The surface covered by the binder is an exposed β-strand and its neighbouring loops, which carry several acidic side chains, on a peptidase A2 domain-containing protein from Mesorhizobium. The binder is a 73-residue minibinder. All structures and binding outcomes described here are computed, and none is measured.

Target sequence: MEDPYKDNMIGPEGLGRSGRLVTPSDDEDLPVVAKSLFVGAAGDISFIPALNEDEDVITVADAPVGLIVPYQVRRVMDTGTTATVFTIES

Starting binder sequence: SKKRRTVIFNFAGEPLEKVKEKIKRVLAPKGYEYKIIIFVSDKAPKEVIEFLESFKEKNPQYDISIIVYPDNS

Backbone model:
């Protein structure tokens, strides 16, 4: 498996190198802070950016398929999330 | 500290009943201060735009911004 980029430092503005299907949770942060989120199936998405307090939630109502959330995210809330969400990670 | 939700809506061609249903659904969680940002197409039904303006006026407990955008699609 050849990977010409594996030793590069890629900043938050670079393309993601990994991602995972999100299991939303009101109580637990993502395993790592995501560079962004990707909407795989349309719906509402509620999340906490990396520097927001637990109490400060952002909701995008009716996010379309393909939306990329322009925040680094530490938690995707179960309350208020109906979209299918993937992380974009390093 | 207080619980807060910043909520972003985008309305384009939805009829009034769908707009009302979406607002009711998204604001259902209790115990939050809501900041509400509504993007609405300039091609949205007039009754929707009028409803949104009235909703803002009738609900001063919400911090509501209504942004009408040009819809060229």
């Amino acid at each position: 498996m050849e990977d010409p980029y594996k030793d590069n430092m890629i900043g938050p503005e670079g393309l993601g190198r990994s991602g995972r299907l999100v299991t939303p949770s009101d109580d637990e942060d993502l395993p790592v802070v995501a560079k962004s989120l990707f909407v795989g199936a349309a719906g509402d998405i509620s999340f906490i950016p990396a520097l927001n307090e637990d109490e400060d939630v952002i909701t995008v109502a009716d996010a379309p398929v393909g939306l990329i959330v322009p925040y680094q995210v530490r938690r995707v809330m179960d309350t208020g999330t109906t979209a299918t969400v993937f992380t974009i990670e390093s | 500290s207080k619980k807060r939700r910043t909520v972003i809506f985008n309305f384009a061609g939805e009829p009034l009943e769908k707009v009302k249903e979406k607002i009711k659904r998204v604001l259902a969680p209790k115990g939050y201060e809501y900041k509400i940002i509504i993007f609405v197409s300039d091609k949205a039904p007039k009754e929707v735009i009028e409803f949104l303006e009235s909703f803002k006026e009738k609900n001063p407990q919400y911090d509501i911004s209504i942004i009408v955008y040009p819809d060229n699609s």

In the starting model, the binder's first strand pairs with the target backbone from Glu55 to Ala61, while its first helix forms salt bridges with target Asp44 and Asp62. Each design is made from, and compared with, the running best, initially this starting binder.

Design 1 carries Phe9→Pro in the first strand, where the phenyl ring rests on target Ala61. It is a much poorer predicted binder, with no reliably modelled position on the target. Proline lacks an amide hydrogen and restricts the backbone, so it probably distorts the pairing strand.

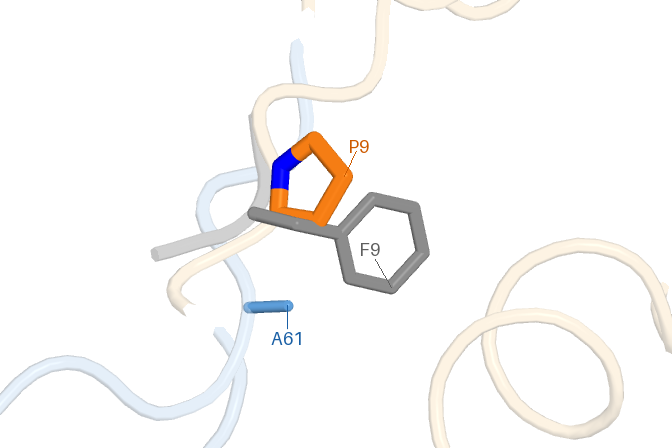
Phe9→Pro beside target Ala61, with the old side chain in gray, the new one in orange and the target in blue. These views use one predicted model apiece and draw its polar contacts as dashes; the text counts only contacts that most of the models share.

Design 2 makes Lys22→His in the first helix, replacing a salt-bridge partner of target Asp62. Predicted binding is essentially unchanged, and lysine stays. Histidine hydrogen-bonds to the same aspartate, which may compensate for the lost ion pair.

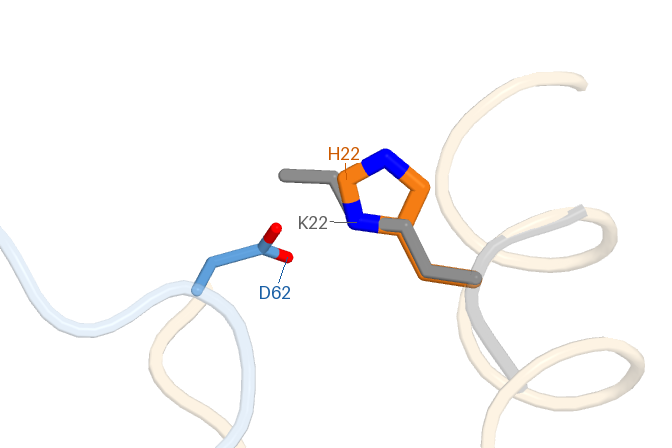
Lys22→His with target Asp62.

In design 3, Glu14→Asp shortens a loop residue that has no stable contact with the target. The design ranks better and becomes the running best. Asp14 makes no lasting contact either, so direct interactions do not explain the gain.

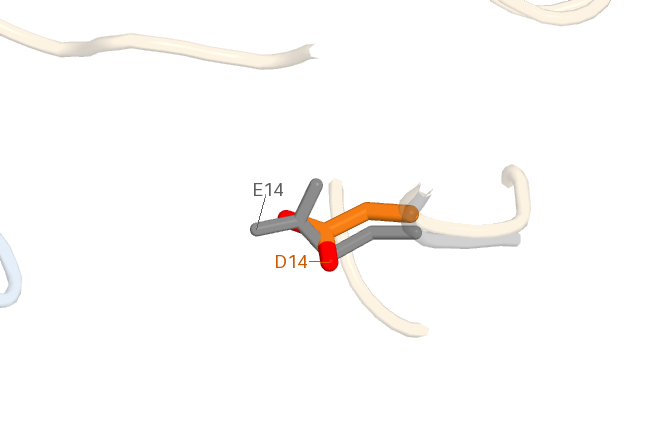
Glu14→Asp, with no target residue near enough to show.

Design 4 introduces Arg4→Ala in the first strand. In the running best, this arginine forms backbone hydrogen bonds with target Glu55 and Val57 and a salt bridge with Asp56. Predicted binding is sharply reduced, and the binder's placement becomes uncertain. Alanine could in principle make the same backbone bonds, suggesting that the charged side chain helps anchor this end of the strand.

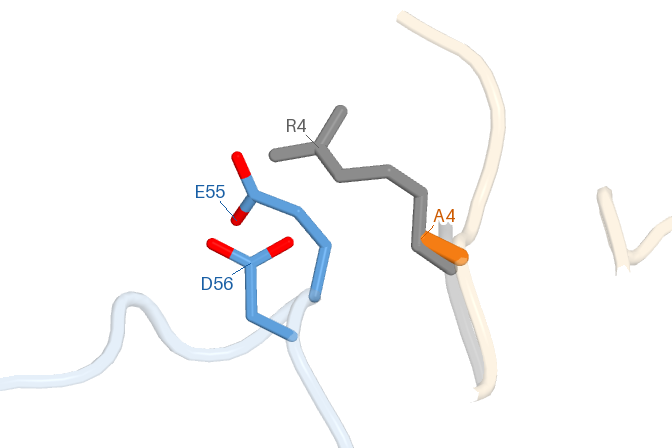
Arg4→Ala near target Glu55 and Asp56.

Design 5 reverses a charge with Arg5→Glu. The arginine lies against target Val57 and Thr79 and hydrogen-bonds to Ser46 and the Thr79 backbone. The design ranks far worse. Glutamate instead touches and hydrogen-bonds to target Thr59; binder Ile8 gains contact with target Val60, while binder Pro29 leaves Thr79. The lost packing and an added negative charge near an acidic surface may both contribute.

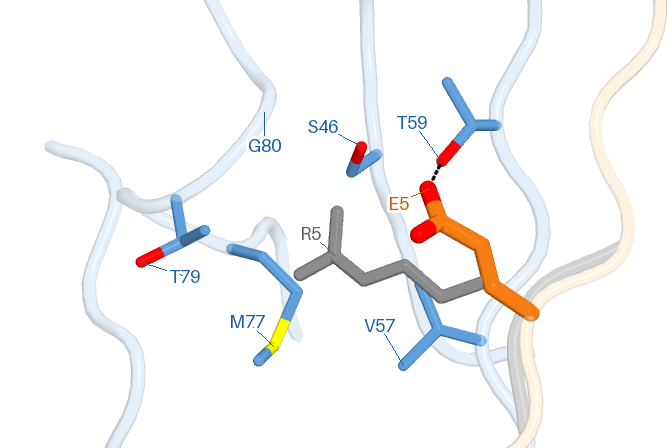
Arg5→Glu among target Ser46, Val57, Thr59, Met77 and Thr79.

Design 6 tests Ile23→Leu, at a first-helix position without a persistent target contact. It ranks about the same and is not carried forward. Leucine does not engage the target either, and the loss of a contact between binder Ser1 and target Glu55 appears to matter little.

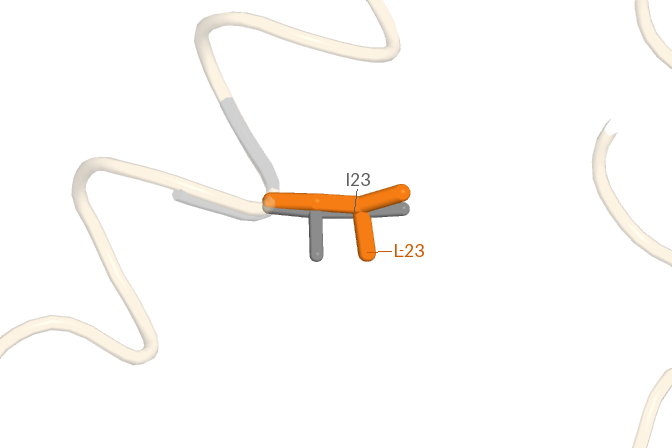
Ile23→Leu, with no target residue in drawing range.

Design 7 makes Arg5→Asn, replacing the arginine that contacts target Ser46, Val57 and Thr79. Predicted binding is improved, and Asn5 joins Asp14 in the running best. Asparagine stays against Val57 and adds a hydrogen bond to Thr59, although binder Ser1 loses contact with target Glu55. Glutamate also bonds to Thr59, so the likely advantage is making that bond with a neutral side chain that still touches Val57.

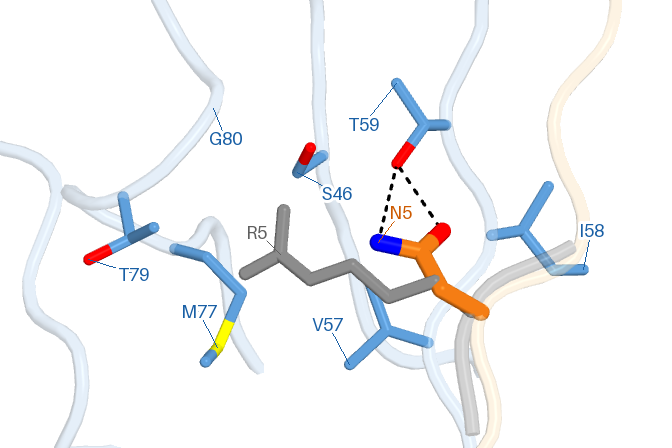
Arg5→Asn among target Ser46, Val57, Thr59, Met77 and Thr79.

In design 8, Phe9→Leu exchanges the ring lying on target Ala61 for a branched aliphatic group. The result is a poorer predicted binder. Leucine still reaches Ala61, and binder Ser1 gains a hydrogen bond to target Glu55, but the broader aromatic ring may cover the Ala61 patch more fully.

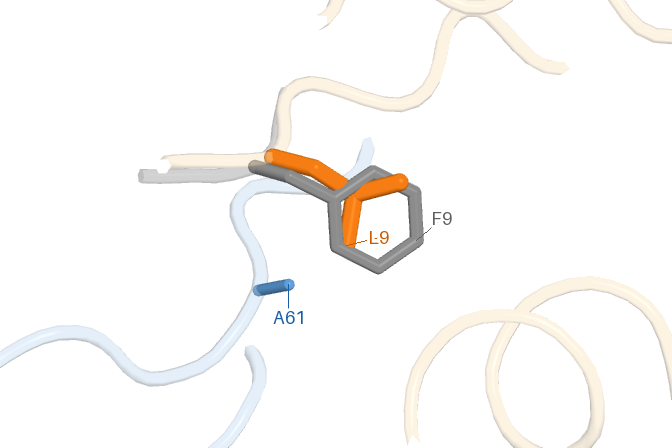
Phe9→Leu beside target Ala61.

Design 9 places Ile49→Lys in the second helix, where isoleucine has no regular partner on the target. Predicted binding is about the same, and the replacement is not kept. Lysine finds no partner either, consistent with a position outside the interface.

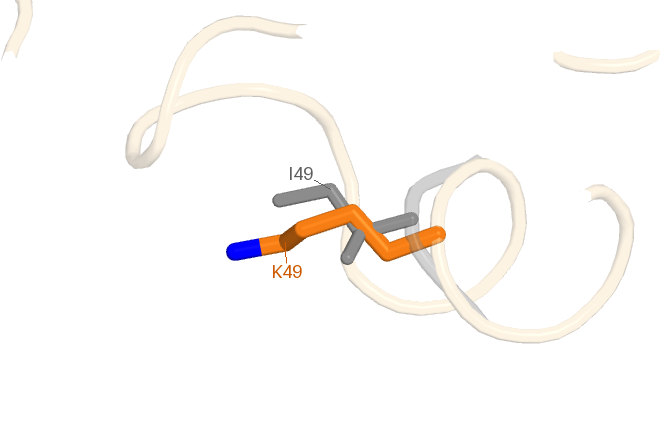
Ile49→Lys, too far from the target for any of its residues to appear.

Design 10 combines Phe9→Leu, at the contact with target Ala61, and Arg25→Ser, at the first helix's salt bridge to target Asp44. It ranks worse. Leu9 still touches Ala61, Ser25 has no stable target contact, and binder Lys22 picks up a salt bridge to Asp44. Because Phe9→Leu is unfavorable alone, the effect of losing Arg25 remains unclear.

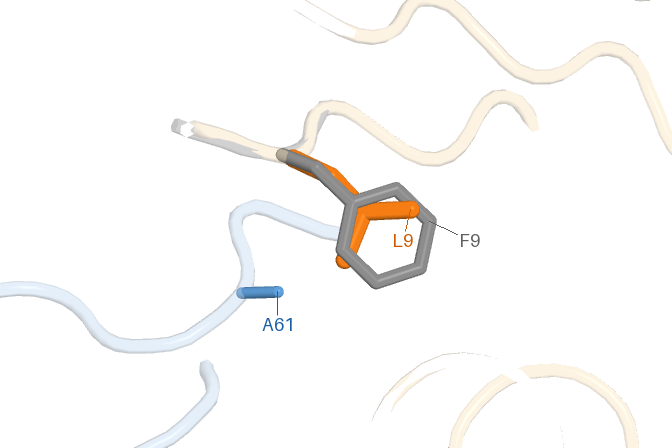
The Phe9→Leu replacement of design 10, with target Ala61.

Design 11 pairs Lys22→Thr with Pro70→Glu. The lysine forms a salt bridge with target Asp62, whereas the proline sits in a loop without sustained target contact. This is a better predicted binder, and both replacements enter the running best. Thr22 hydrogen-bonds to Asp62 and binder Lys18 takes over the salt bridge, while Glu70 makes no stable contact. The rearrangement around Asp62 is a plausible cause, but neither replacement is tested alone.

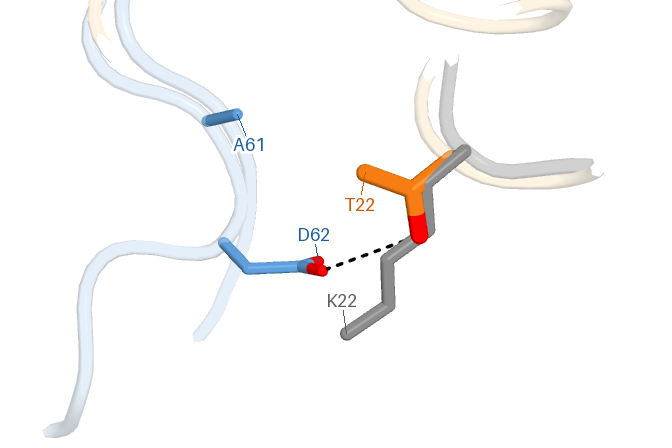
Lys22→Thr near target Ala61 and Asp62.

Design 12 contains Asn5→Ser and Thr6→Val. Asn5 touches target Val57 and hydrogen-bonds to Thr59, and Thr6 pairs with the backbone of both. Predicted binding is reduced. Ser5 keeps the Thr59 bond but loses Val57, Val6 preserves the backbone pairing, and binder Lys3 gains contacts with target Met77 and the Asp54 backbone. Lost Val57 packing, also seen with Glu5, could explain the decline, although valine may contribute.

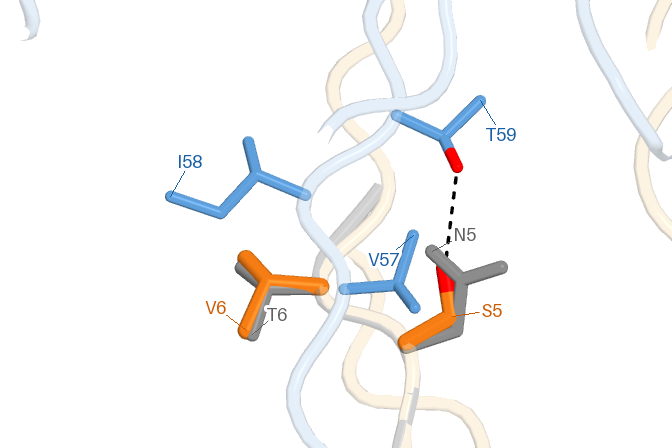
Asn5→Ser and Thr6→Val opposite target Val57, Ile58 and Thr59.

In design 13, Ile8→Leu alters a strand residue whose backbone hydrogen-bonds to target Thr59 and Ala61. The ranking is effectively unchanged, so isoleucine remains. Leucine makes the same bonds, suggesting that either aliphatic shape supports this main-chain interaction.

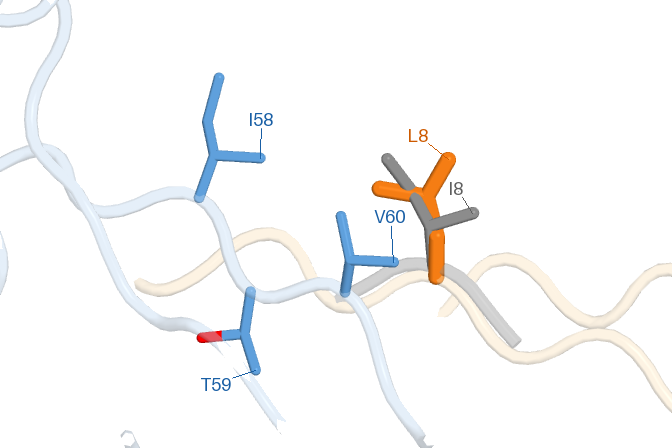
Ile8→Leu alongside target Ile58, Thr59 and Val60.

Design 14 applies Val7→Gln to a strand residue that sits against target Thr59. It ranks far worse, and no dependable binding arrangement emerges. Valine's compact, β-branched side chain favors strand geometry and close packing, both of which a long polar glutamine may weaken.

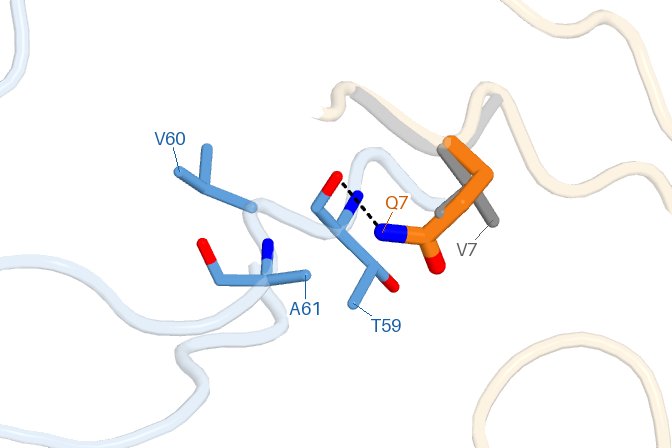
Val7→Gln near target Thr59, Val60 and Ala61.

Design 15 introduces Lys3→Tyr and Thr6→Tyr. The loop residue Lys3 leans on target Glu55, and Thr6 shares backbone hydrogen bonds with target Val57 and Thr59. Predicted binding is greatly reduced, and the binder cannot be placed with confidence. The bulky rings may crowd the paired strands, but their separate effects are unknown.

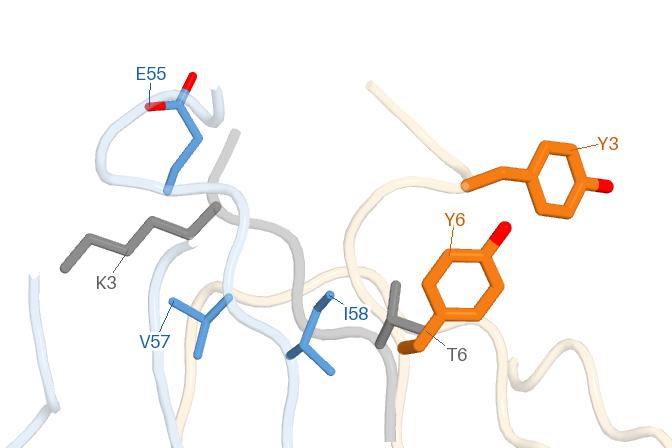
Lys3→Tyr and Thr6→Tyr with target Glu55, Val57 and Ile58.

Design 16 joins Thr6→Val, at the backbone pairing with target Val57 and Thr59, to Phe9→Pro, at the contact with target Ala61. It is a far poorer predicted binder. The binder shifts, leaving Val6 against Thr59 without its backbone bonds and Pro9 only grazing Ala61. Binder Lys3 takes over from Arg4 in pairing with target Glu55 and Val57, and Arg4 trades its Asp56 salt bridge for a hydrogen bond to target Ser46. Proline is the likelier cause, since it is strongly unfavorable alone and Val6 retains the pairing in design 12.

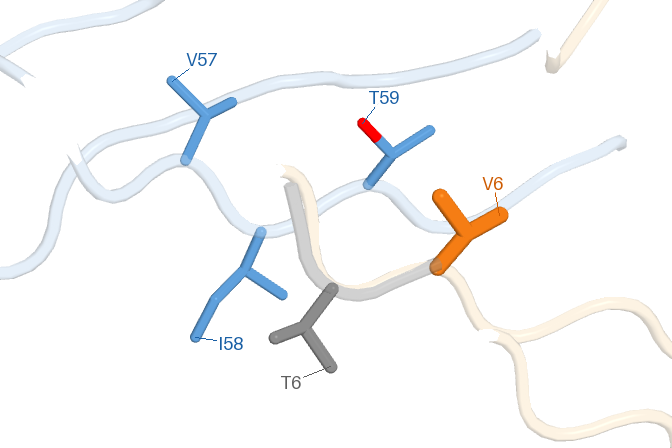
Thr6→Val opposite target Val57, Ile58 and Thr59.

The best design overall is design 11, which carries Arg5→Asn, Glu14→Asp, Lys22→Thr and Pro70→Glu. It ranks far better than the starting binder, and its interface is predicted with confidence.

Final binder sequence: SKKRNTVIFNFAGDPLEKVKETIKRVLAPKGYEYKIIIFVSDKAPKEVIEFLESFKEKNPQYDISIIVYEDNS

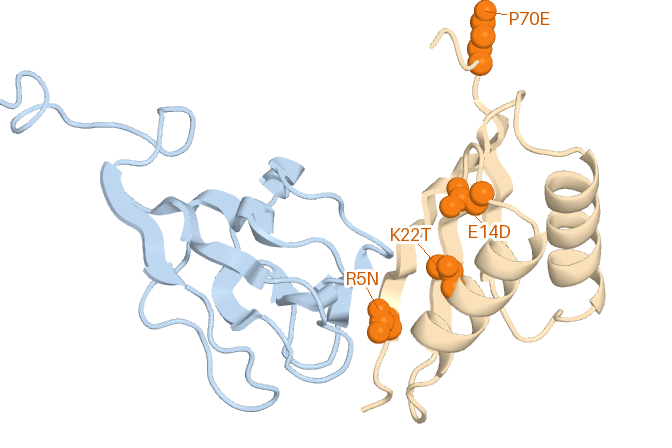
The whole final complex, with the target in pale blue, the binder in pale orange and the side chains that differ from the start as orange spheres.

For this target, the predictions favor a regular binder strand whose residues 4, 6 and 8 pair with the backbone of target Glu55, Val57, Thr59 and Ala61. Along that strand they favor arginine at position 4 to meet target Asp56, a neutral amide at 5 to span Val57 and Thr59, a compact hydrophobic residue at 7 against Thr59, and an aromatic ring at 9 over Ala61. Position 8 accepts isoleucine or leucine. Threonine is the safest choice at 6, although its alternatives appear only in combinations.

Beside the strand, the best model meets the target's acidic loops with basic and hydrogen-bonding side chains: binder Lys18, Thr22 and Arg25 surround Asp62, and Arg25 also reaches Asp44. Binder Val26, Pro29 and Tyr32 add packing against target Ala61, Thr79 and Val57, respectively, and aspartate is preferred to glutamate at binder position 14 for no evident reason. The predictions disfavor proline or leucine at 9, alanine at 4, glutamate at 5 and glutamine at 7, as well as serine at 5 with valine at 6, and tyrosines together at 3 and 6.